# Antibody substitutions against the OS-9 MRH domain

Target, the MRH domain of the Candida glabrata protein OS-9 homolog: NQCLVSQNGFWTYRYCGSGDFTQYHGVAPDPNDKLTYTLGRSSKQIENREFQLLYDDYGYYISEIIESGDICDVTGTPRAIEIQYTCGNVMRPGTLQWTRETKICHYEAQVIVPDLCQL

Starting antibody Fv: VH: EVQLVQSGAEVKKPGSSVKVSCKASGYIFLLQSISWVRQAPGQGLEWMGEIDILLSFTYYAQKFQGRVTITADESTSTAYMELSSLRSEDTAVYYCARIATTPKKKLYWGQGTLVTVSS VL: NFMLTQPHSVSESPGKTVTISCTRSSGSIDDLNVQWYQQRPGSAPTTVIYRANIRPSGVPDRFSGSIDSSSNSASLTISGLKTEDEADYYCQSYDHENDDTVFGGGTKLTVL

Backbone model:
């Protein structure tokens, strides 16, 4: 499988070509483990992805929101994650630089994509 | 308007390889997903594989795993499908396509590329 | 992979209605995951329905799609048949388990 993986302290984050974004502890995600959460699920129809071109203090970036993650116990709604694609000097195809929870059961991640630097 | 323009027809000998190109115009190439579908004479549509260009994620039908390679070149806005170890049963029209849609994007198929494999 | 089974051929008279079925062999048919393509002789396919029941811009409203969960199938319905509708029709779905795409075998529509 084609995945970008980043370990950030206790948690490991995994973003795969299917569009699923998971948070887990240990060697691999385990659906029977209380320490594995899906932060977003896609329909796996790549052509149905929606991207937005946005701008911040660092310049332009591409935003994609992946919804329908595991239900959040606190909010009662599915988890969701925004993936921010930015230019950077990394090996192809890219790097999952960081993932963070910005509010309860809502996440942001940065994926650095070297081919974006040519835009 | 997006257009997918494919390379011209080819005649190949058994055992050789063919590389068909698919140039995309009209939209940001990096954000596209390109599928490859073939159709043997008098037969139905057969999915071969697909590339999500942003992170170069590729997906291949099991039948073609090991014989097909799908790539993309951002600098020329061109996707490629290469099929190796050609046999007479690989004679077909090869299409590139965006075969599923969002409500905001139009569906496009290339014009097709006839590949004939004969002695 | 699951299979998508279509009738090999269907025929009907101009002005009438035809329905082409697409039955999924395993796993439940997903109402966000069925596309229909039309292919006229000598031409590349074009999309007439995606996500089970949505028409792309430019496709006549006499084309419609539906899902029947009880038979695990999708249907393409063409009302007010015209001779220009004579074509091959293919259904297609994404296979989430294998990260690949399945096409139905195709249905030849003859308008008599």
């Amino acid at each position: 499988n084609q995945c970008l993986v980043s370990q950030n302290g206790f948690w490991t984050y995994r973003y795969c070509g299917s569009g699923d974004f998971t948070q887990y502890h240990g060697v691999a995600p385990d659906p029977n483990d209380k320490l594995t959460y899906t932060l977003g699920r896609s329909s796996k129809q790549i052509e149905n992805r929606e991207f937005q071109l946005l701008y911040d203090d660092y310049g332009y970036y591409i935003s994609e929101i992946i919804e329908s993650g595991d239900i959040c116990d606190v909010t009662g709604t599915p988890r969701a994650i925004e993936i921010q694609y930015t230019c950077g000097n990394v090996m192809r195809p890219g790097t999952l630089q960081w993932t963070r929870e910005t509010k309860i059961c809502h996440y942001e991640a940065q994926v650095i994509v070297p081919d974006l630097c040519q835009l | 308007e997006v257009q997918l323009v494919q390379s011209g027809a080819e005649v190949k000998k058994p055992g050789s390889s063919v590389k068909v190109s698919c140039k995309a115009s009209g939209y940001i190439f990096l954000l596209q997903s390109i599928s490859w579908v073939r159709q043997a004479p008098g037969q139905g549509l057969e999915w071969m594989g697909e590339i999500d260009i942003l992170l170069s994620f590729t997906y291949y039908a099991q039948k073609f795993q090991g014989r097909v390679t799908i790539t993309a070149d951002e600098s020329t806005s061109t996707a490629y499908m290469e099929l190796s170890s050609l046999r007479s049963e690989d004679t077909a029209v090869y299409y590139c396509a965006r075969i599923a849609t969002t409500p905001k994007k139009k569906l496009y198929w290339g014009q097709g590329t006839l590949v004939t494999v004969s002695s | 992979n699951f299979m998508l089974t279509q009738p090999h051929s269907v025929s009907e008279s101009p002005g009438k209605t035809v329905t082409i079925s697409c039955t999924r062999s395993s796993g439940s048919i997903d109402d966000l995951n069925v596309q229909w393509y039309q292919q006229r002789p000598g031409s590349a396919p074009t999309t007439v329905i995606y996500r089970a029941n949505i028409r792309p811009s430019g496709v006549p409203d006499r084309f419609s799609g539906s899902i029947d969960s009880s038979s695990n199938s999708a249907s393409l319905t063409i009302s007010g048949l015209k001779t220009e509708d004579e074509a091959d029709y293919y259904c297609q779905s994404y296979d989430h388990e294998n990260d690949d795409t399945v096409f139905g075998g195709g249905t030849k529509l003859t308008v008599l």

The site combines a hydrophobic patch (Phe51, Ile62, Tyr85, Leu116), a surface around Gln2 and Gly17, and a charged loop spanning Ser43 to Glu50. Antibody residues are marked HC (heavy chain) or LC (light chain) and numbered sequentially along each; unmarked residues are the target's.

All complexes here are computer models, and all outcomes are predictions rather than measurements. Each trial modifies the reference, the best design so far.

## HC Leu31 to Phe, HC Phe57 to Trp, HC Thr102 to Lys

HC Leu31 contacts Phe51 and Ile62, HC Phe57 contacts Gln2 and Gly17, and HC Thr102 grazes the loop. What do larger residues do?

They are predicted to be advantageous, and this becomes the reference. HC Phe31 adds Leu116, HC Trp57 adds Tyr15 and Cys16, and LC Asp99 now rests against Lys44. Broader aromatic packing probably helps, though no substitution is isolated.

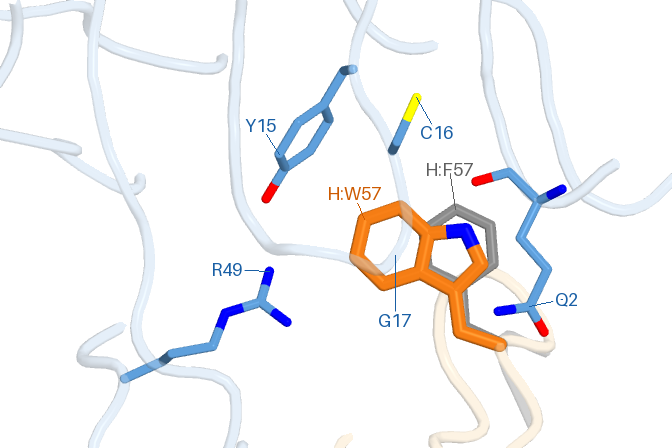
HC Phe57 (gray) to Trp (orange), with target Gln2, Tyr15, Cys16 and Gly17 (blue). The close-ups each come from a single predicted structure, whose polar contacts are dashed; the text follows the consensus of the predictions, so the two can differ.

## HC Asp52 to Phe, HC Thr58 to Glu, HC Ala100 to Arg

The originals meet Ile46, Gln2 and Glu47, respectively. How does rearranging charges fare?

It is predicted to be damaging. HC Phe52 reaches Arg49 and Phe51, but HC Glu58 keeps only its backbone hydrogen bond to Gln2. HC Arg100 bonds to the Lys44 backbone, bringing like charges together, which may outweigh the gains.

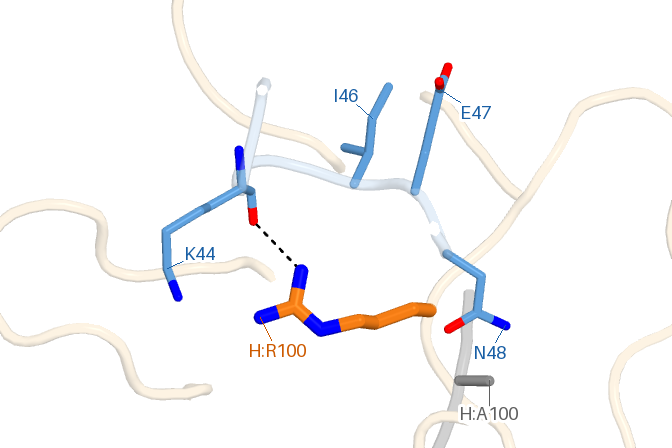
HC Ala100 to Arg, near Lys44 and Glu47.

## HC Ser56 to Gly, HC Trp57 to Phe, LC Asp30 to Glu

HC Ser56 brushes Gln2 and Pro93, HC Trp57 covers Gln2 and Tyr15 through Gly17, and LC Asp30 lacks a partner. What follows?

The prediction is damaging. HC Phe57 gives up Tyr15 and Cys16, suggesting that the larger ring matters.

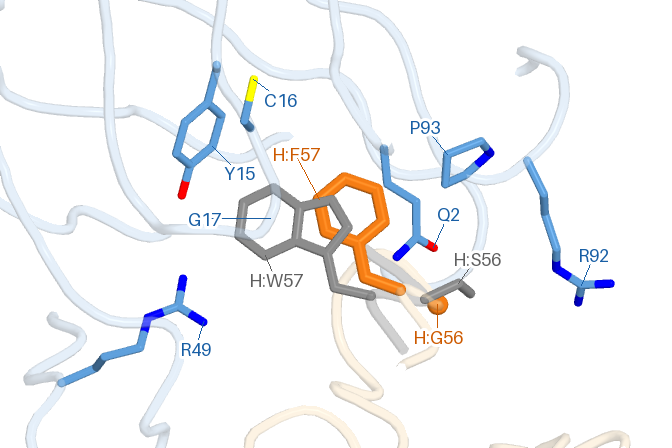
HC Trp57 to Phe and HC Ser56 to Gly, near Gln2, Tyr15 and Pro93.

## HC Phe31 to Asp, HC Ser33 to Val, HC Thr101 to Ser

HC Phe31 occupies the hydrophobic patch, HC Ser33 hydrogen-bonds to Glu47, and HC Thr101 skims Gln45 and Asn48. How do their replacements fare?

They are predicted to be severely damaging, leaving no reliable binding arrangement. Placing a charge against hydrophobic residues is a plausible cause.

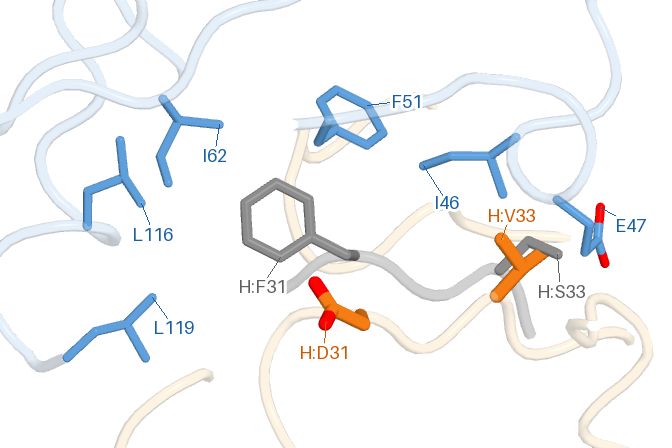
HC Phe31 to Asp and HC Ser33 to Val, overlaid near Phe51 and Glu47.

## HC Ile28 to Leu, HC Leu54 to Asn, HC Ser56 to Arg

HC Ile28 contacts Leu119, HC Leu54 lies against Phe51 and Tyr85, and HC Ser56 brushes Pro93. Does more polarity suit this region?

Severe damage is predicted, and the antibody cannot be placed with confidence. Asparagine probably matches the aromatic surface poorly.

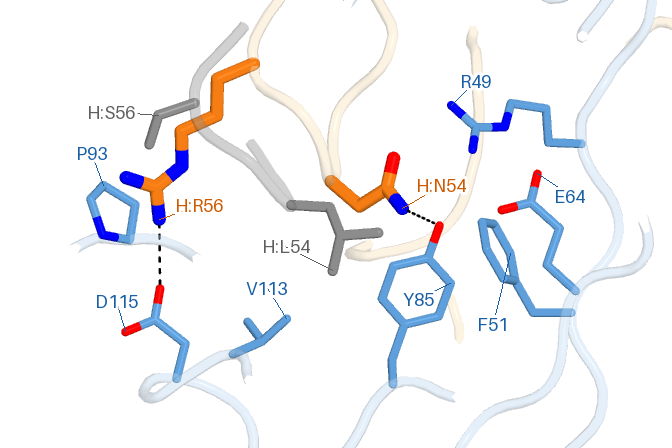
HC Leu54 to Asn and HC Ser56 to Arg, near Phe51, Tyr85 and Pro93.

## HC Leu30 to Phe, HC Ser56 to Val, LC Asp99 to Ser

HC Leu30 contacts Asp115 and Leu116, HC Ser56 grazes Pro93, and LC Asp99 forms a salt bridge with Lys44. What is the net effect?

It is predicted to be damaging. HC Phe30 adds Val113 and HC Val56 meets Arg92 and Pro93, apparently too little to offset the lost salt bridge.

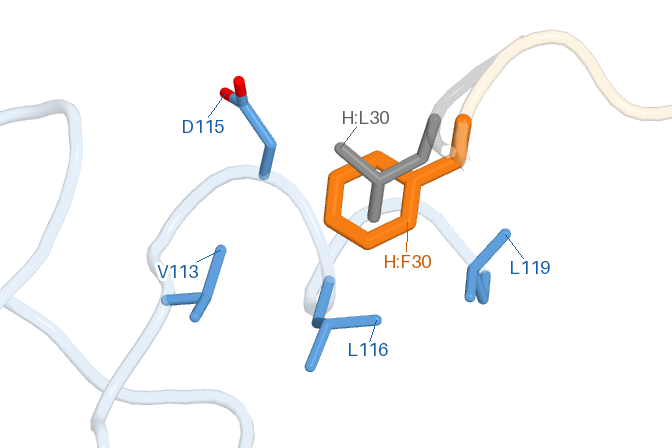
HC Leu30 to Phe, near Val113, Asp115 and Leu116.

## HC Phe31 to Leu, HC Trp57 to Phe, HC Thr101 to Asp

The aromatics cover the Phe51 and Gly17 surfaces, while HC Thr101 skims the loop. What if both revert and an acid is added?

The combination is predicted to be severely damaging, with no dependable pose. Shrinking two packing residues at once may be responsible.

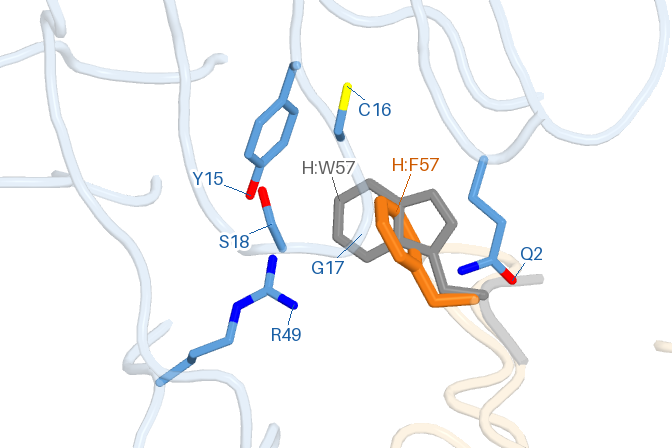
HC Trp57 to Phe, overlaid near Gln2, Tyr15 and Gly17.

## HC Leu30 to Ile, HC Ile99 to Tyr, LC Asp99 to Tyr

HC Leu30 meets Asp115 and Leu116, HC Ile99 grazes Glu47, and LC Asp99 pairs with Lys44. How does this trial compare?

It is predicted to be damaging. HC Ile30 keeps both partners and HC Tyr99 reaches Ile46. The likely costs are the lost salt bridge and HC Phe31 leaving Phe51.

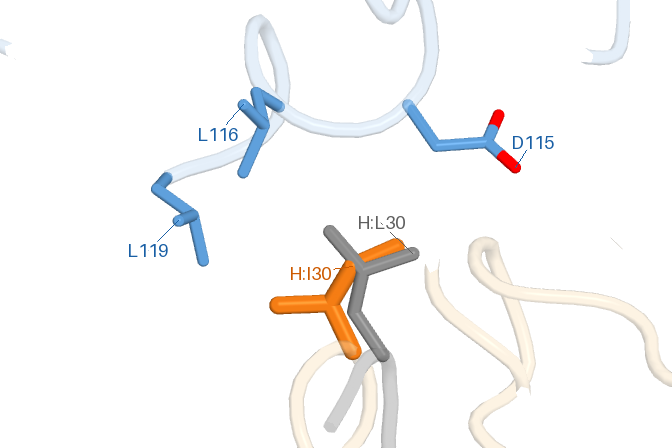
HC Leu30 to Ile, near Asp115 and Leu116.

## HC Leu54 to Phe, LC Arg51 to Thr, LC Asp99 to Glu

HC Leu54 contacts Phe51 and Tyr85, LC Arg51 brushes Asn48, and LC Asp99 pairs with Lys44. What results?

The prediction is severely damaging. Yet HC Phe54 adds Ile46 and Leu116, LC Glu99 keeps the salt bridge, and LC Thr51 loses only a faint touch. The contacts do not explain this result.

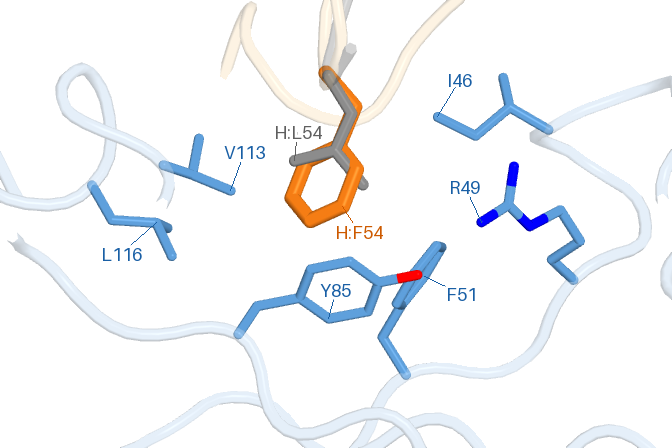
HC Leu54 to Phe, near Ile46, Phe51, Tyr85 and Leu116.

## HC Ser56 to Tyr, HC Trp57 to Ser, HC Ala100 to Lys

HC Ser56 grazes Pro93, HC Trp57 covers the Gly17 surface, and HC Ala100 meets Glu47. Can the aromatic move one position?

This set is predicted to be severely damaging, and no trustworthy complex emerges. Serine presumably cannot replace the broad face of tryptophan.

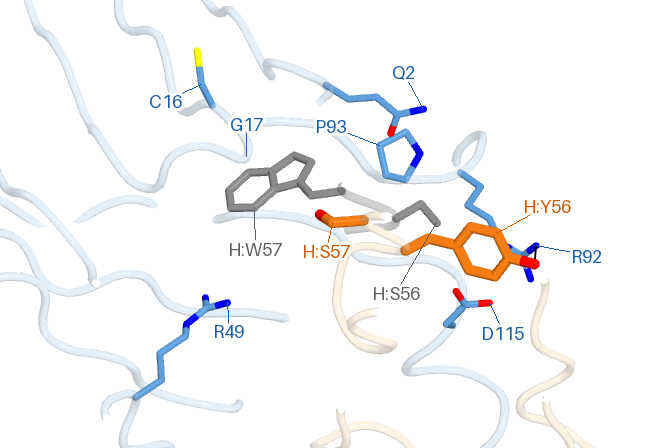
HC Trp57 to Ser and HC Ser56 to Tyr, near Gln2, Gly17 and Pro93.

## HC Ser33 to Leu, HC Trp57 to Ser, HC Thr101 to Ile

HC Ser33 bonds to Glu47, HC Trp57 covers Gly17, and HC Thr101 skims Asn48. What does redistributing hydrophobic bulk do?

Predicted damage is severe, with placement uncertain. Removing both the ring and a hydrogen-bonding hydroxyl could explain it.

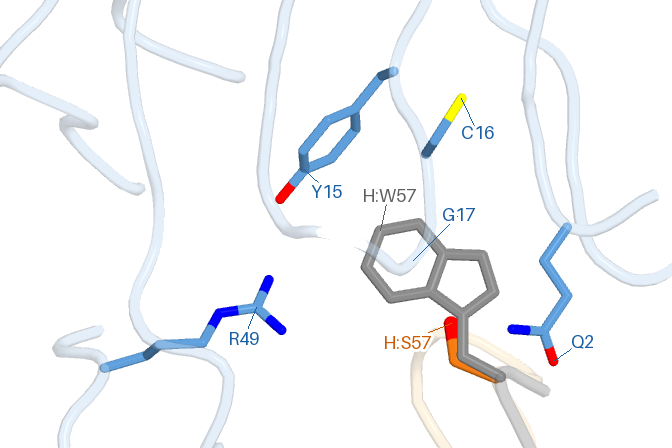
HC Trp57 to Ser, overlaid near Gln2, Tyr15 and Gly17.

## HC Phe31 to Leu, HC Gln32 to Phe, HC Ile99 to Gly

HC Phe31 sits on the hydrophobic patch, HC Gln32 brushes Ile46, and HC Ile99 grazes Glu47. Can this ring move instead?

The trial is predicted to be severely damaging, without a credible pose. The starting design accommodates HC Leu31, so the other substitutions probably contribute, perhaps by reshaping the antibody's loops.

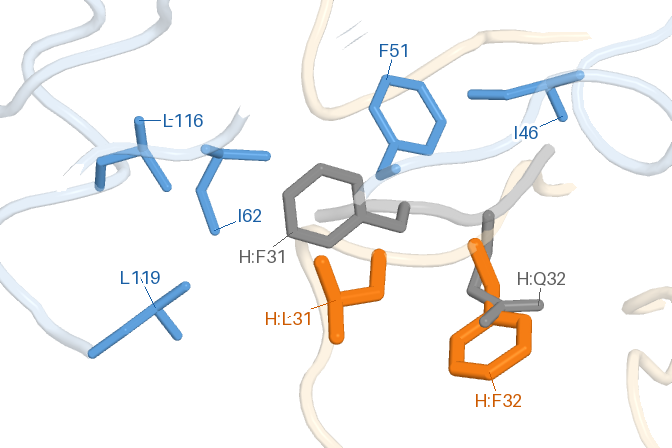
HC Phe31 to Leu and HC Gln32 to Phe, overlaid near Ile46 and Phe51.

## HC Thr58 to Leu, HC Thr101 to Asp, LC Asn98 to Thr

HC Thr58 bonds to Gln2 through backbone and side chain, HC Thr101 skims the loop, and LC Asn98 lacks a partner. What happens?

The set is predicted to be damaging. HC Leu58 keeps only the backbone bond, HC Asp101 approaches acidic Glu47, and LC Asp99 loses its salt bridge. Any of these may contribute.

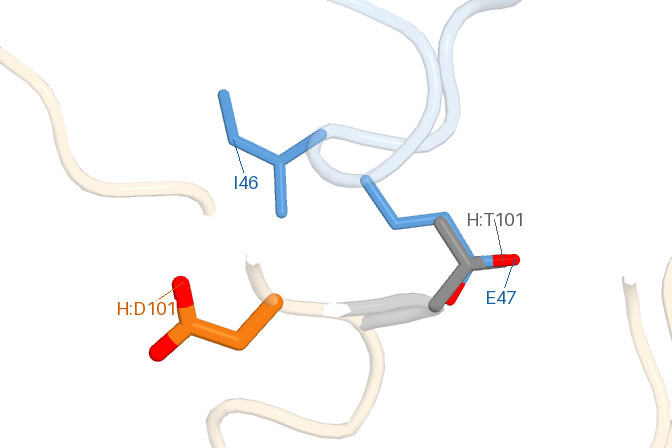
HC Thr101 to Asp, overlaid near Ile46 and Glu47.

## HC Trp57 to Leu, HC Arg98 to Gly, LC His96 to Thr

HC Trp57 covers Gly17, HC Arg98 forms a salt bridge with Glu47, and LC His96 grazes Lys44 and Gln45. How do smaller residues fare?

They are predicted to be severely damaging, leaving the complex unresolved. Reduced packing and the missing charge pair are likely causes.

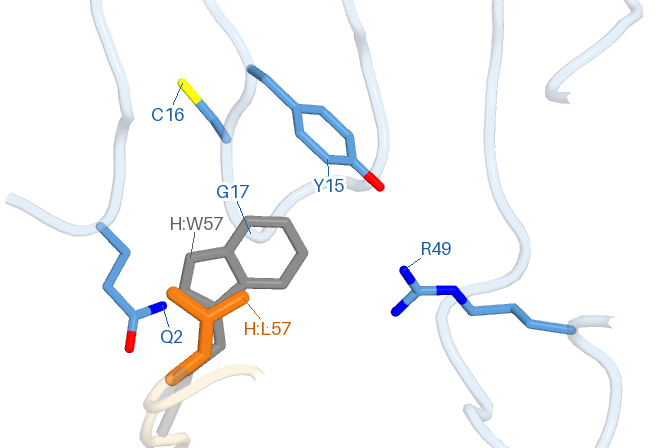
HC Trp57 to Leu, overlaid near Gln2, Tyr15 and Gly17.

## HC Ile99 to Ser, LC Asp30 to Glu, LC His96 to Asp

HC Ile99 brushes Glu47, LC Asp30 lacks a partner, and LC His96 grazes Lys44 and Gln45. What comes of changing them?

The result is predicted to be advantageous and becomes the reference. The pose shifts: LC Asp96 hydrogen-bonds to Ser43 and joins LC Asn33 against Ile46, while HC Ser99 and LC Glu30 make little or no contact. A better fit to the loop may compensate for LC Asp99 releasing Lys44.

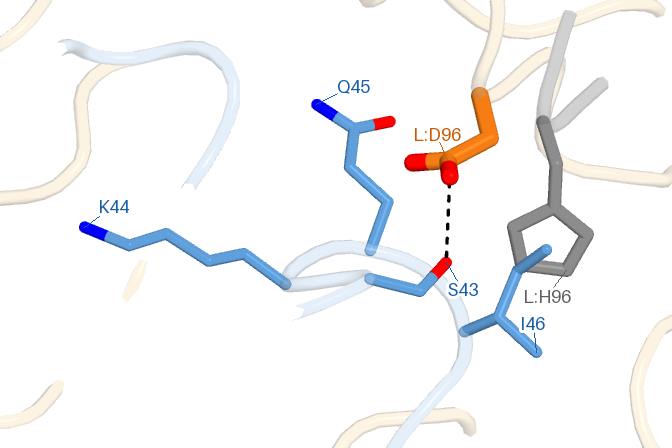
LC His96 to Asp, near Ser43 and Ile46.

## HC Ser33 to Asp, HC Ile53 to Thr, LC Asp100 to Glu

In this reference neither HC residue steadily touches the target, and LC Asp100 only brushes Gln45. Do such positions matter?

Changing them is predicted to be severely damaging. None of the replacements makes steady contact, but the pose shifts, breaking the LC Asp96 bond to Ser43 and parting LC Asn33 from Ile46. The effect seems indirect.

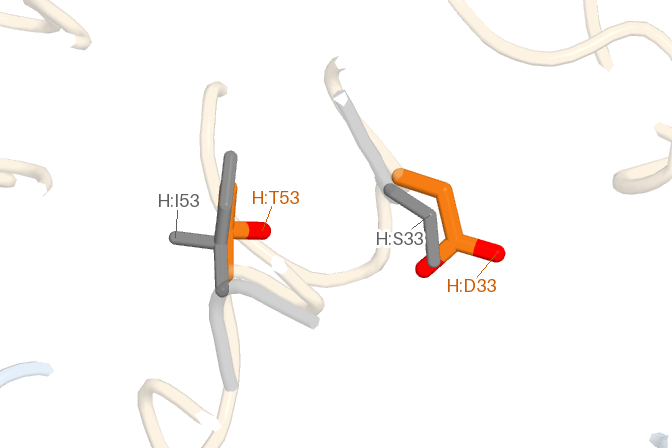
HC Ser33 to Asp and HC Ile53 to Thr, with no target residue nearby.

## HC Leu55 to Trp, HC Trp57 to Leu, HC Lys102 to Asn

HC Leu55 contacts Leu4 and Tyr85, HC Trp57 covers Gly17, and HC Lys102 now forms a salt bridge with Glu50. What does the exchange bring?

Severe damage is predicted, with no convincing placement. Crowding at HC 55, thinner packing at HC 57 and the lost charge could all contribute.

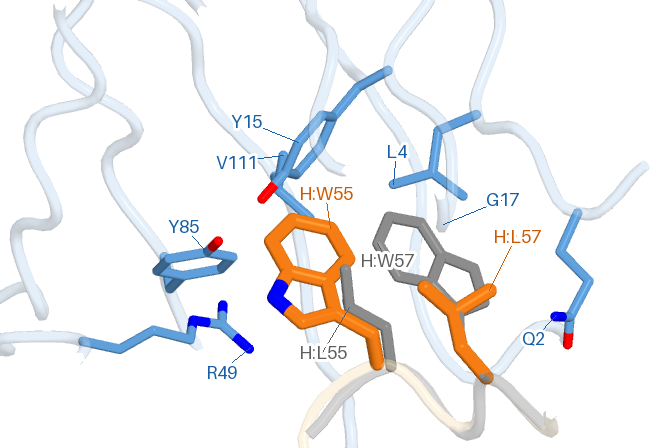
HC Leu55 to Trp and HC Trp57 to Leu, overlaid near Leu4, Gly17 and Tyr85.

## What this target wants

The best design combines HC Phe31, HC Trp57 and HC Lys102 with HC Ser99, LC Glu30 and LC Asp96. It is predicted to be highly advantageous over the start, with a confidently modeled interface.

Its sequence: VH: EVQLVQSGAEVKKPGSSVKVSCKASGYIFLFQSISWVRQAPGQGLEWMGEIDILLSWTYYAQKFQGRVTITADESTSTAYMELSSLRSEDTAVYYCARSATKPKKKLYWGQGTLVTVSS VL: NFMLTQPHSVSESPGKTVTISCTRSSGSIEDLNVQWYQQRPGSAPTTVIYRANIRPSGVPDRFSGSIDSSSNSASLTISGLKTEDEADYYCQSYDDENDDTVFGGGTKLTVL

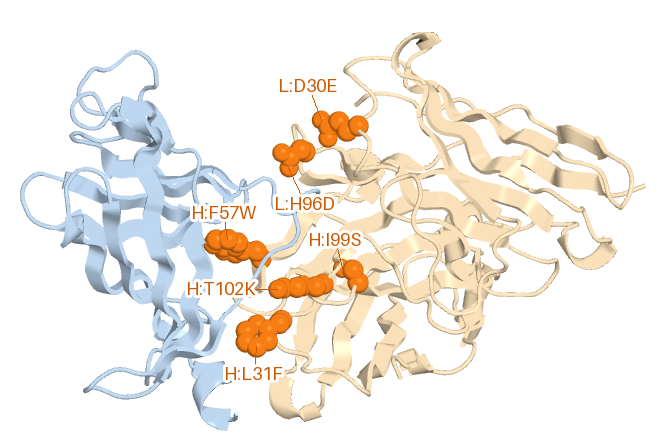
The final complex, with the target pale blue, the antibody pale orange and substituted side chains as orange spheres.

The predictions favor a hydrophobic core: phenylalanine at HC 31 against Phe51 and Ile62, leucines at HC 30, HC 54 and HC 55, and tryptophan at HC 57 across Gln2 and Tyr15 through Gly17. Around it they favor matched polar partners: HC Thr58 with Gln2, HC Asp52 with Arg49, HC Lys102 with Glu50, and LC Asp96 with Ser43.

Because substitutions come in groups, individual roles remain inferences. The predictions argue against shrinking HC Trp57 or HC Phe31, putting polar residues on the hydrophobic patch, dropping salt bridges without compensation, and adding bulk merely to gain contacts.